A nanobody against a bacterial microcompartment protein

A phenylalanine on a β-strand is the landmark of this site, with a glutamate close by on either side and a partly hydrophobic helix nearby. The target is a bacterial microcompartment domain-containing protein from Bacillota, and the binder is a nanobody with three binding loops, CDR1 to CDR3. Every structure and outcome here is computed, and none is measured at the bench.

Target sequence: MTYGAFGLVEVLGEANAVLVLDRMLKTAEVFYETQDTKCGGHALIFVSGSVSAVTAAVESVKLAPPCKVFQTAVISNPSQEMVQIVEGFKARNKSKRAYEKGQQPYGKLSFFDFMLLW

Starting nanobody: QVQLVESGGGSVQPGESLRLSCQASGRVPDLYQMAWYRQAPGKQRELVARIASSGTANYGDSAWGRFTISRDNTRNTVYLQMTSLNVEDTAVYYCNGISITLGVDGGILDYWGRGTQVTVSS

Here is the predicted structure of the unmutated complex.
Amino acid sequence: MTYGAFGLVEVLGEANAVLVLDRMLKTAEVFYETQDTKCGGHALIFVSGSVSAVTAAVESVKLAPPCKVFQTAVISNPSQEMVQIVEGFKARNKSKRAYEKGQQPYGKLSFFDFMLLW
Amino acid sequence: QVQLVESGGGSVQPGESLRLSCQASGRVPDLYQMAWYRQAPGKQRELVARIASSGTANYGDSAWGRFTISRDNTRNTVYLQMTSLNVEDTAVYYCNGISITLGVDGGILDYWGRGTQVTVSS
């Protein structure tokens, strides 16, 4: 897949990740790619689209942040190596399944969970 | 537990067409983005096509020009119209959906189907 740009936004916690992603999706024609969770509960949100769309989405989060934003980046015309890094995150990323609080169904993981993390 | 359920797979000959469908089962929040992925034996999973709630679509390199993704937002359903199929299109096709849940327990949720087999052989 060819990407025009990646947009990256770092926040603390899943709820804040949702807030910034919702803002970006409402601001411009971008796609959610993945998120990477760092030590300490920081989430790095990846979106993609045209350079103009990604720039508008990331700027909207910077100008009127819905929560504390740590780092942002716009990577225009990403290198093949950068694309491979992002695709690697997507392949390793565990799908968050909608489930009741405090419960994880055993043996009912998605095929991707099975293939990657079994 | 919420699942995406694929249908429309099967065996066809080169040059033929298939239409895949994927519908959410159970109670699913609005899906901001839906996609089709595929995995052939011995190969890594690859994106075939994806579509935002606005109707804007992206296509993977292998699908460009031959496949069309569409969605029905009122039913949280996505379709993949595949034409000019060839043997290299043989794979398990997976439906994917992304939703956002707000609030204290909010999150960005990936939903994946179990997949539907597409086999193209003469």

Numbering runs sequentially along each chain and follows no antibody scheme. At the start, the binder's CDR2 gathers around target Phe31, while CDR1 and CDR3 meet the helix carrying target Leu21, Asp22 and Leu25. Each trial changes the baseline, meaning the best design so far, and is compared with it.

Trial 1. A52S adds a hydroxyl to a CDR2 alanine that rests against target Phe31. The predicted effect is neutral, so the baseline stays. Serine only grazes target Glu29 and Phe31, and the small contact it gives up seems to matter little.

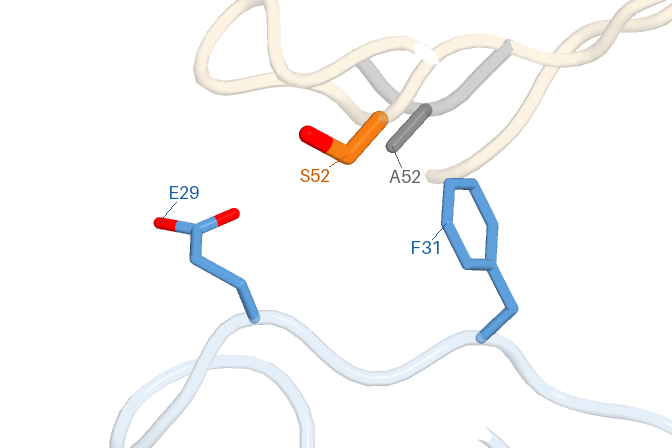
A52S beside target Glu29 and Phe31, with the old side chain gray, the new one orange and target residues blue, as in all close-ups. Dashes in these pictures mark polar contacts in a single prediction; a bond that most other predictions lack is treated as absent in the text.

Trial 2. R50S, T56A and I108Y come together. In CDR2, Arg50 forms a salt bridge with target Glu33 and a hydrogen bond with Ser48, Thr56 hydrogen-bonds to target Glu29, and both touch Phe31. In CDR3, Ile108 meets target Ala17, Leu21 and Tyr32, and its backbone bonds to Glu14. The variant underperforms severely in silico and is dropped. No reliable binding geometry emerges. Removing the polar anchors around target Phe31 is a plausible cause, but the bulky tyrosine may share the blame.

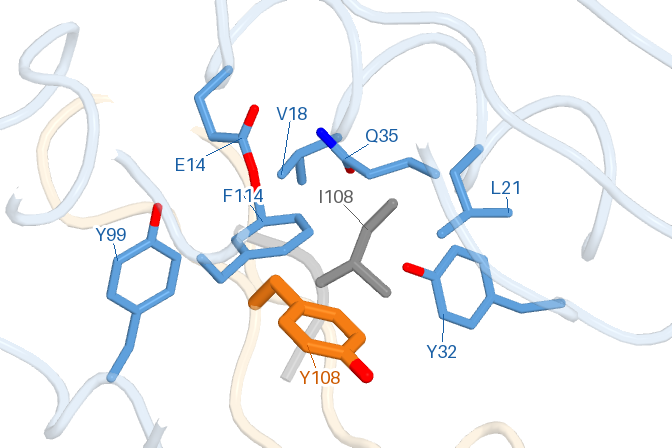
I108Y among target Glu14, Val18, Leu21, Tyr32 and Gln35.

Trial 3. I51N makes a CDR2 residue polar where it only brushes target Phe31. The variant performs like the baseline in silico and is not kept. Asparagine is just as marginal a contact, suggesting that this side chain contributes little to the interface.

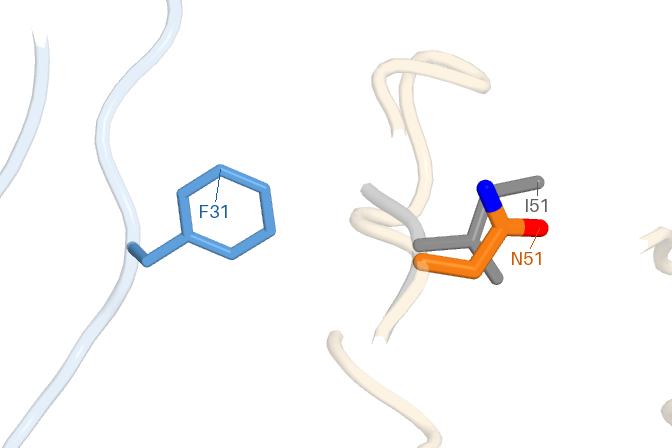
I51N near target Phe31.

Trial 4. Y32F removes the hydroxyl from the binder's CDR1 tyrosine, which hydrogen-bonds to target Asp22 and leans on Leu25. The variant outperforms the baseline in silico and replaces it. The ring now contacts target Leu21, Leu25 and Tyr32, while binder Ile100 gains contact with target Asp22. Freed of its polar tip, the ring probably settles further into the hydrophobic patch, which outweighs the lost bond.

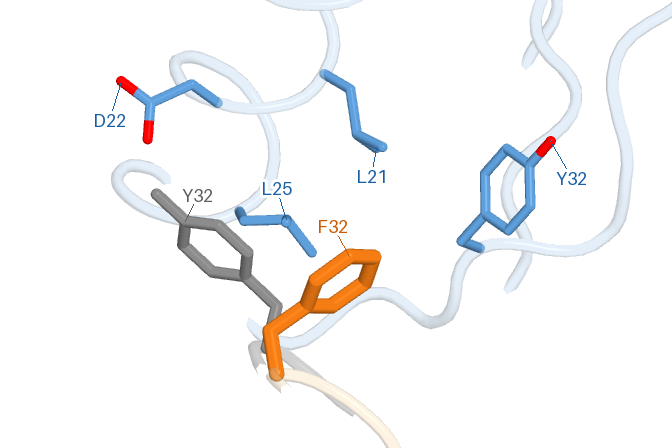
Y32F with target Leu21, Asp22, Leu25 and Tyr32.

Trial 5. N58I and Y59K in CDR2 accompany D110N in CDR3. Asn58 lies against target Met1 and Phe31, Tyr59 skims Met1, and Asp110 has no lasting partner. The predicted effect is strongly negative, and the changes are discarded. The complex cannot be modelled with confidence. Asn58 is the natural suspect, being the most engaged, but nothing here isolates it.

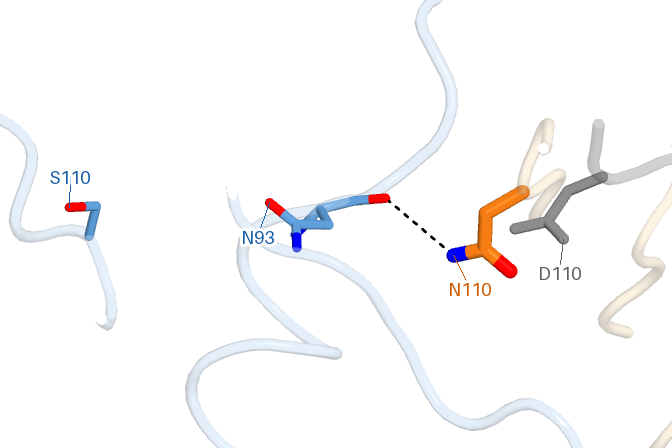
D110N with target Asn93 and Ser110.

Trial 6. G106A adds a methyl group to a CDR3 glycine at the fringe of target Glu14. In silico it makes no appreciable difference, and glycine stays. The binder shifts and alanine reaches target Ala15, so a new contact need not bring a predicted gain.

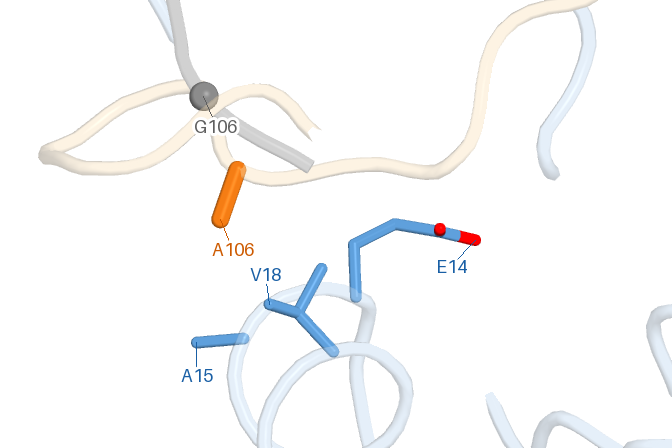
G106A near target Glu14, Ala15 and Val18.

Trial 7. F32W enlarges the binder ring touching target Leu21, Leu25 and Tyr32, and R50Y replaces the arginine paired with target Glu33 and Ser48. The pair underperforms in silico and is set aside. In a shifted pose, tryptophan contacts target Leu25 and Lys26 but leaves Leu21 and Tyr32. Binder Tyr50 touches target Met1 and Phe31 and hydrogen-bonds to Glu33, without the salt bridge or the Ser48 bond. Either a poorly seated ring or the lost charge pair could explain the decline.

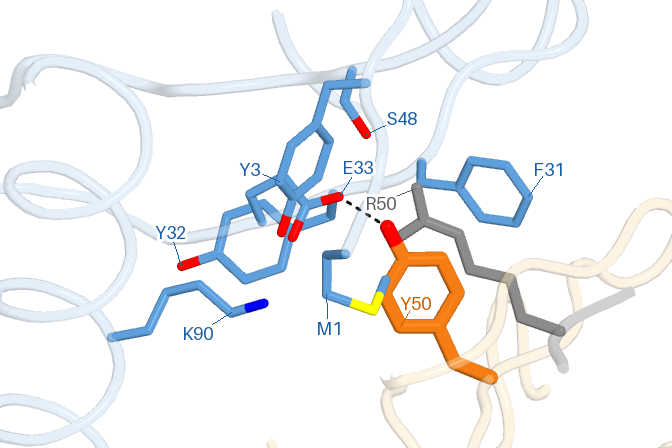
R50Y with target Met1, Phe31, Glu33, Ser48 and Lys90.

Trial 8. Y59F, G106W and I108Y each introduce an aromatic side chain. Tyr59 and Gly106 lie just within reach of target Met1 and Glu14 respectively, while Ile108 sits against target Ala17, Leu21 and Tyr32. A large negative effect is predicted, so the baseline holds. Binder Phe59 remains peripheral, Trp106 covers target Glu14, Ala15 and Val18, and Tyr108 meets target Val18, Leu21, Tyr32 and Gln35. However, the pose moves, with binder Ile98 leaving target Tyr32 and Ile100 leaving Leu21 and Asp22. The added bulk may be prying CDR3 out of place.

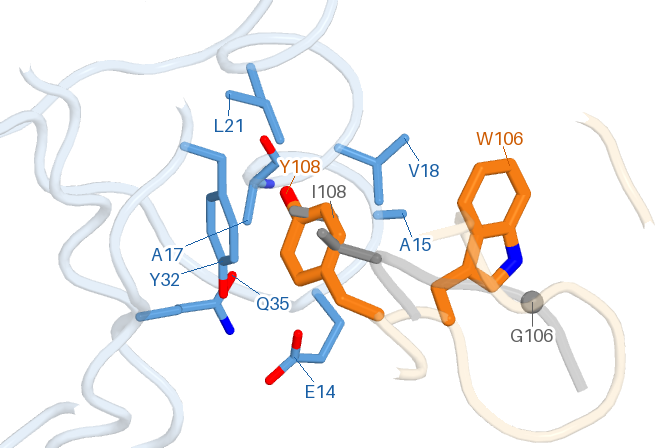
I108Y and G106W with target Glu14, Ala15, Val18, Leu21 and Tyr32.

Trial 9. I108D puts a negative charge in place of the isoleucine touching target Ala17, Leu21 and Tyr32. This single change underperforms by a wide margin in silico and is rejected. Aspartate leaves the patch for a faint contact with target Lys101. Binder Phe32 loses target Tyr32, and a new salt bridge from binder Asp110 to target Lys94 does not compensate. Burying a carboxylate among hydrophobic groups is costly, which likely drives the rearrangement.

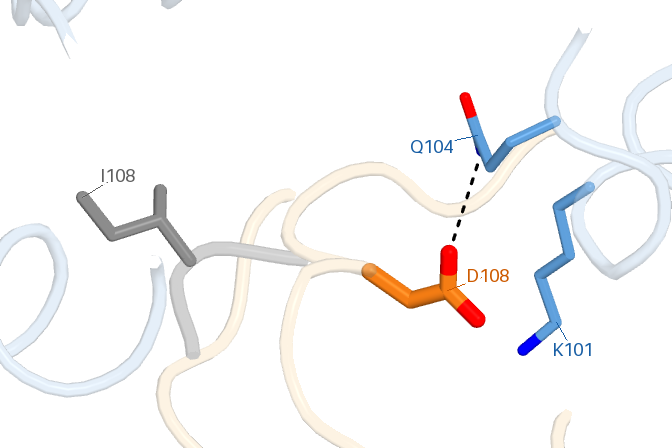
I108D with target Lys101 and Gln104, the old binder overlaid on the new pose.

Trial 10. A52L, D105Y and I108V are combined. In this baseline, Ala52 is only lightly in touch with target Phe31, as is CDR3's Asp105 with target Lys101. Ile108 holds its hydrophobic patch and its backbone bond to target Glu14. The predicted effect is positive, and all three changes carry forward. Leucine spans target Glu29, Val30 and Phe31, tyrosine remains peripheral, and valine keeps only target Tyr32. As the pose adjusts, binder Phe32 loses target Leu21 and binder Ile98 loses target Tyr32. Fuller packing at position 52 is an attractive explanation, though the credit cannot be divided.

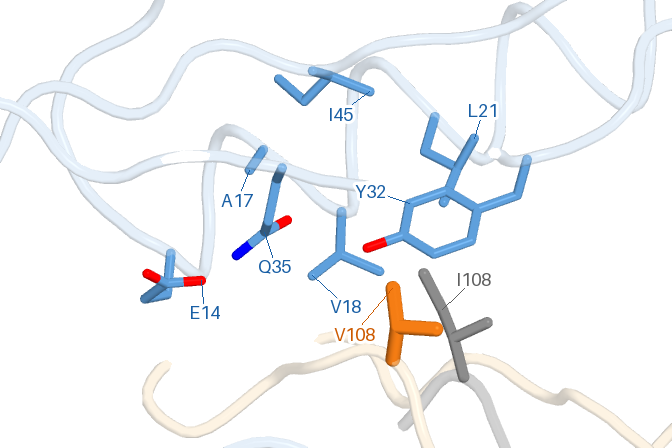
I108V with target Glu14, Ala17, Leu21 and Tyr32.

Trial 11. I51L and S54R alter CDR2, where Ile51 grazes target Phe31 and Ser54 hydrogen-bonds to target Glu29. In silico the variant badly underperforms, and neither change survives. Leucine stays marginal, while arginine bonds to the backbone of target Lys26 and Thr27 and remains in contact with Glu29. The binder moves, with its Phe32 losing target Leu25 and Tyr32 and its Thr56 losing target Phe31. The new polar contacts appear to come at the expense of central packing.

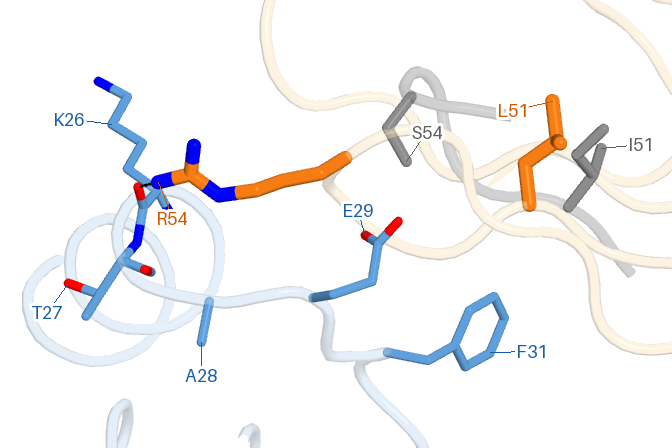
S54R and I51L with target Lys26, Thr27, Glu29 and Phe31.

Trial 12. N58F places a ring where asparagine meets target Met1 and Phe31. The predicted effect is sharply negative, so asparagine is retained. No trustworthy pose is found. Together with the isoleucine in trial 5, this suggests that the position suits a compact polar residue better than a hydrophobic one.

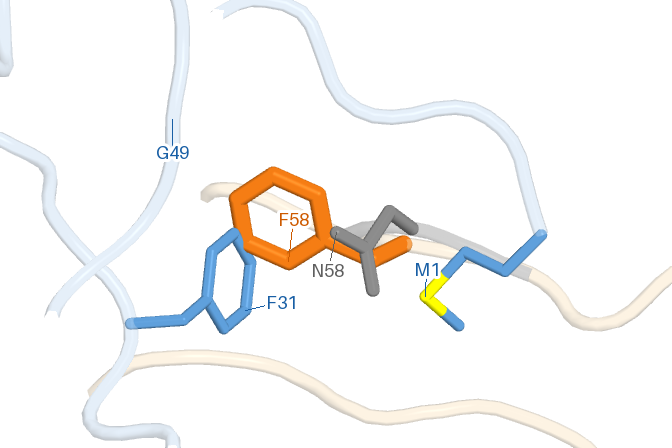
N58F overlaid on the baseline pose, with target Met1, Phe31 and Gly49.

Trial 13. T101M lengthens a CDR3 residue that scarcely reaches target Val18. The computed result is level with the baseline, which remains in place. Although the pose shifts, methionine finds no firmer contact.

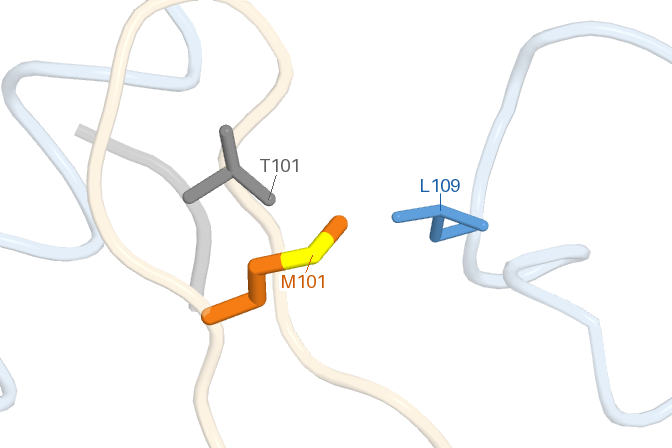
T101M with target Leu109.

Trial 14. I100R and L109F both fall in CDR3. Ile100 contacts target Val18 and Asp22, while Leu109 brushes target Lys96 and Ala98. The pair outperforms the baseline in silico and is adopted. In the adjusted pose, arginine lies along target Asp22 and Leu25 and forms a salt bridge with Asp22, whereas phenylalanine has no steady partner. Arginine is the likelier contributor, since its hydrocarbon stem and charged tip suit this mixed surface, but it is not tested alone.

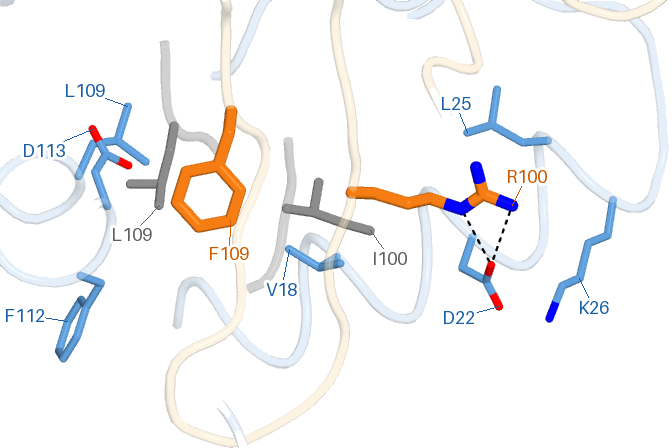
I100R and L109F with target Val18, Asp22, Leu25, Leu109 and Phe112.

Trial 15. L102F, Y105M and V108W rework CDR3. Leu102 sits against target Val18, Leu19 and Asp22, Tyr105 now touches target Leu117, and Val108 touches target Tyr32. The variant underperforms heavily in silico and is abandoned. Its placement on the target is too uncertain to interpret. Crowding is plausible, since the trials with tyrosine at position 108 also fare poorly, though each includes other changes.

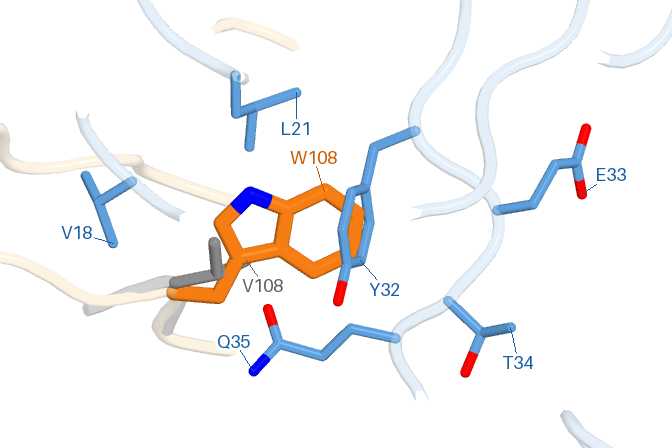
V108W overlaid on the baseline pose, with target Val18, Leu21, Tyr32 and Gln35.

Trial 16. T101V swaps a hydroxyl for a methyl on the threonine at the edge of target Val18. The predicted effect is negligible, and threonine stays. The pose moves but the contact remains faint, as with methionine, so the target seems indifferent to this side chain.

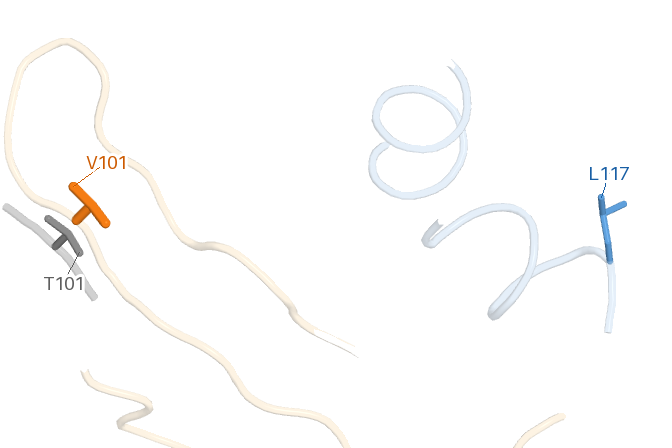
T101V with target Leu117.

Trial 17. L52I moves the branch point of the leucine covering target Glu29, Val30 and Phe31. The variant matches the baseline in silico and is not adopted. With a shift in pose, isoleucine keeps target Glu29 and Phe31 but loses Val30, while binder Ser54 adds packing against target Glu29. Either hydrophobic shape appears to serve.

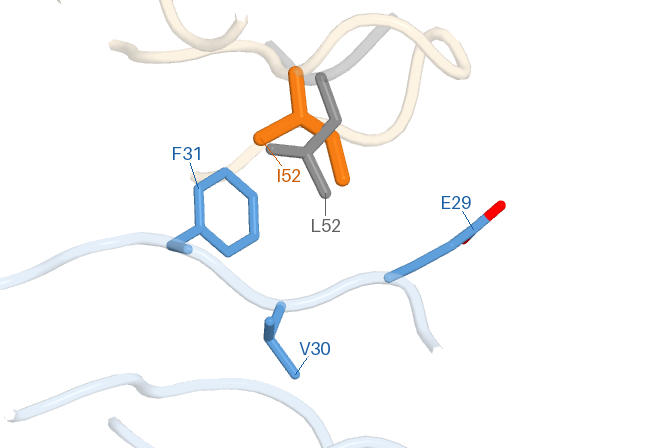
L52I against target Glu29, Val30 and Phe31.

Trial 18. T56Y replaces the threonine that hydrogen-bonds to target Glu29 and touches Phe31. The predicted effect is neutral, leaving the baseline unchanged. Tyrosine lies against both residues without the hydrogen bond, so packing can apparently stand in for it.

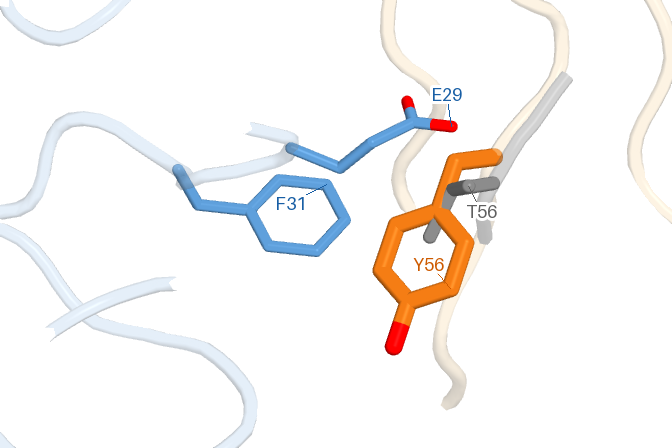
T56Y against target Glu29 and Phe31.

The best design overall comes from trial 14 and carries Y32F, A52L, I100R, D105Y, I108V and L109F. It far outperforms the starting nanobody in silico, with a confidently modelled interface.

Final nanobody: QVQLVESGGGSVQPGESLRLSCQASGRVPDLFQMAWYRQAPGKQRELVARILSSGTANYGDSAWGRFTISRDNTRNTVYLQMTSLNVEDTAVYYCNGISRTLGVYGGVFDYWGRGTQVTVSS

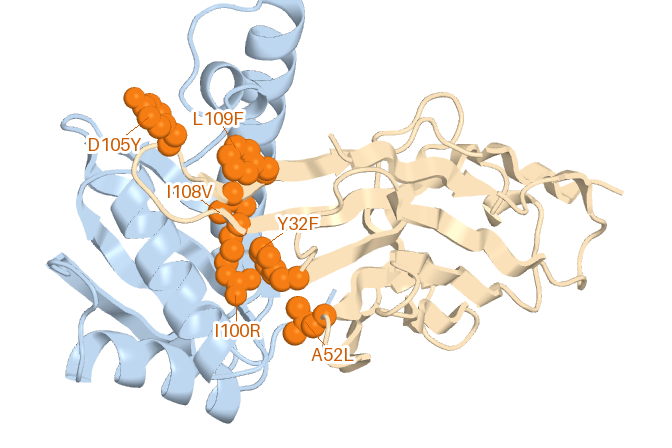
The whole final complex, with the target pale blue, the binder pale orange and side chains that differ from the start as orange spheres.

The predictions favor a binder that surrounds target Phe31 and also covers the neighboring helix. Around that ring, they favor leucine or isoleucine at binder position 52, the compact Asn58, and Arg50 paired with target Glu33 and Ser48. Binder Gln33 bonds to the backbone of target Tyr32, Ser54 bonds to target Glu29, and position 56 accepts threonine or tyrosine. Toward the helix, they favor phenylalanine at binder position 32 against target Leu25 and Tyr32, arginine at 100 opposite target Asp22, and leucine at 102 over target Val18 and Leu19. Binder position 108 suits a modest aliphatic side chain against target Tyr32, while 101 is permissive.

The clearest things to avoid are aspartate at binder position 108 and phenylalanine at 58, each strongly unfavorable in silico on its own. Combined changes also argue against replacing Arg50, putting arginine at 54, or loading CDR3 positions 102, 106 and 108 with large rings. Extra contacts offer no predicted benefit when they pull the binder off its central packing.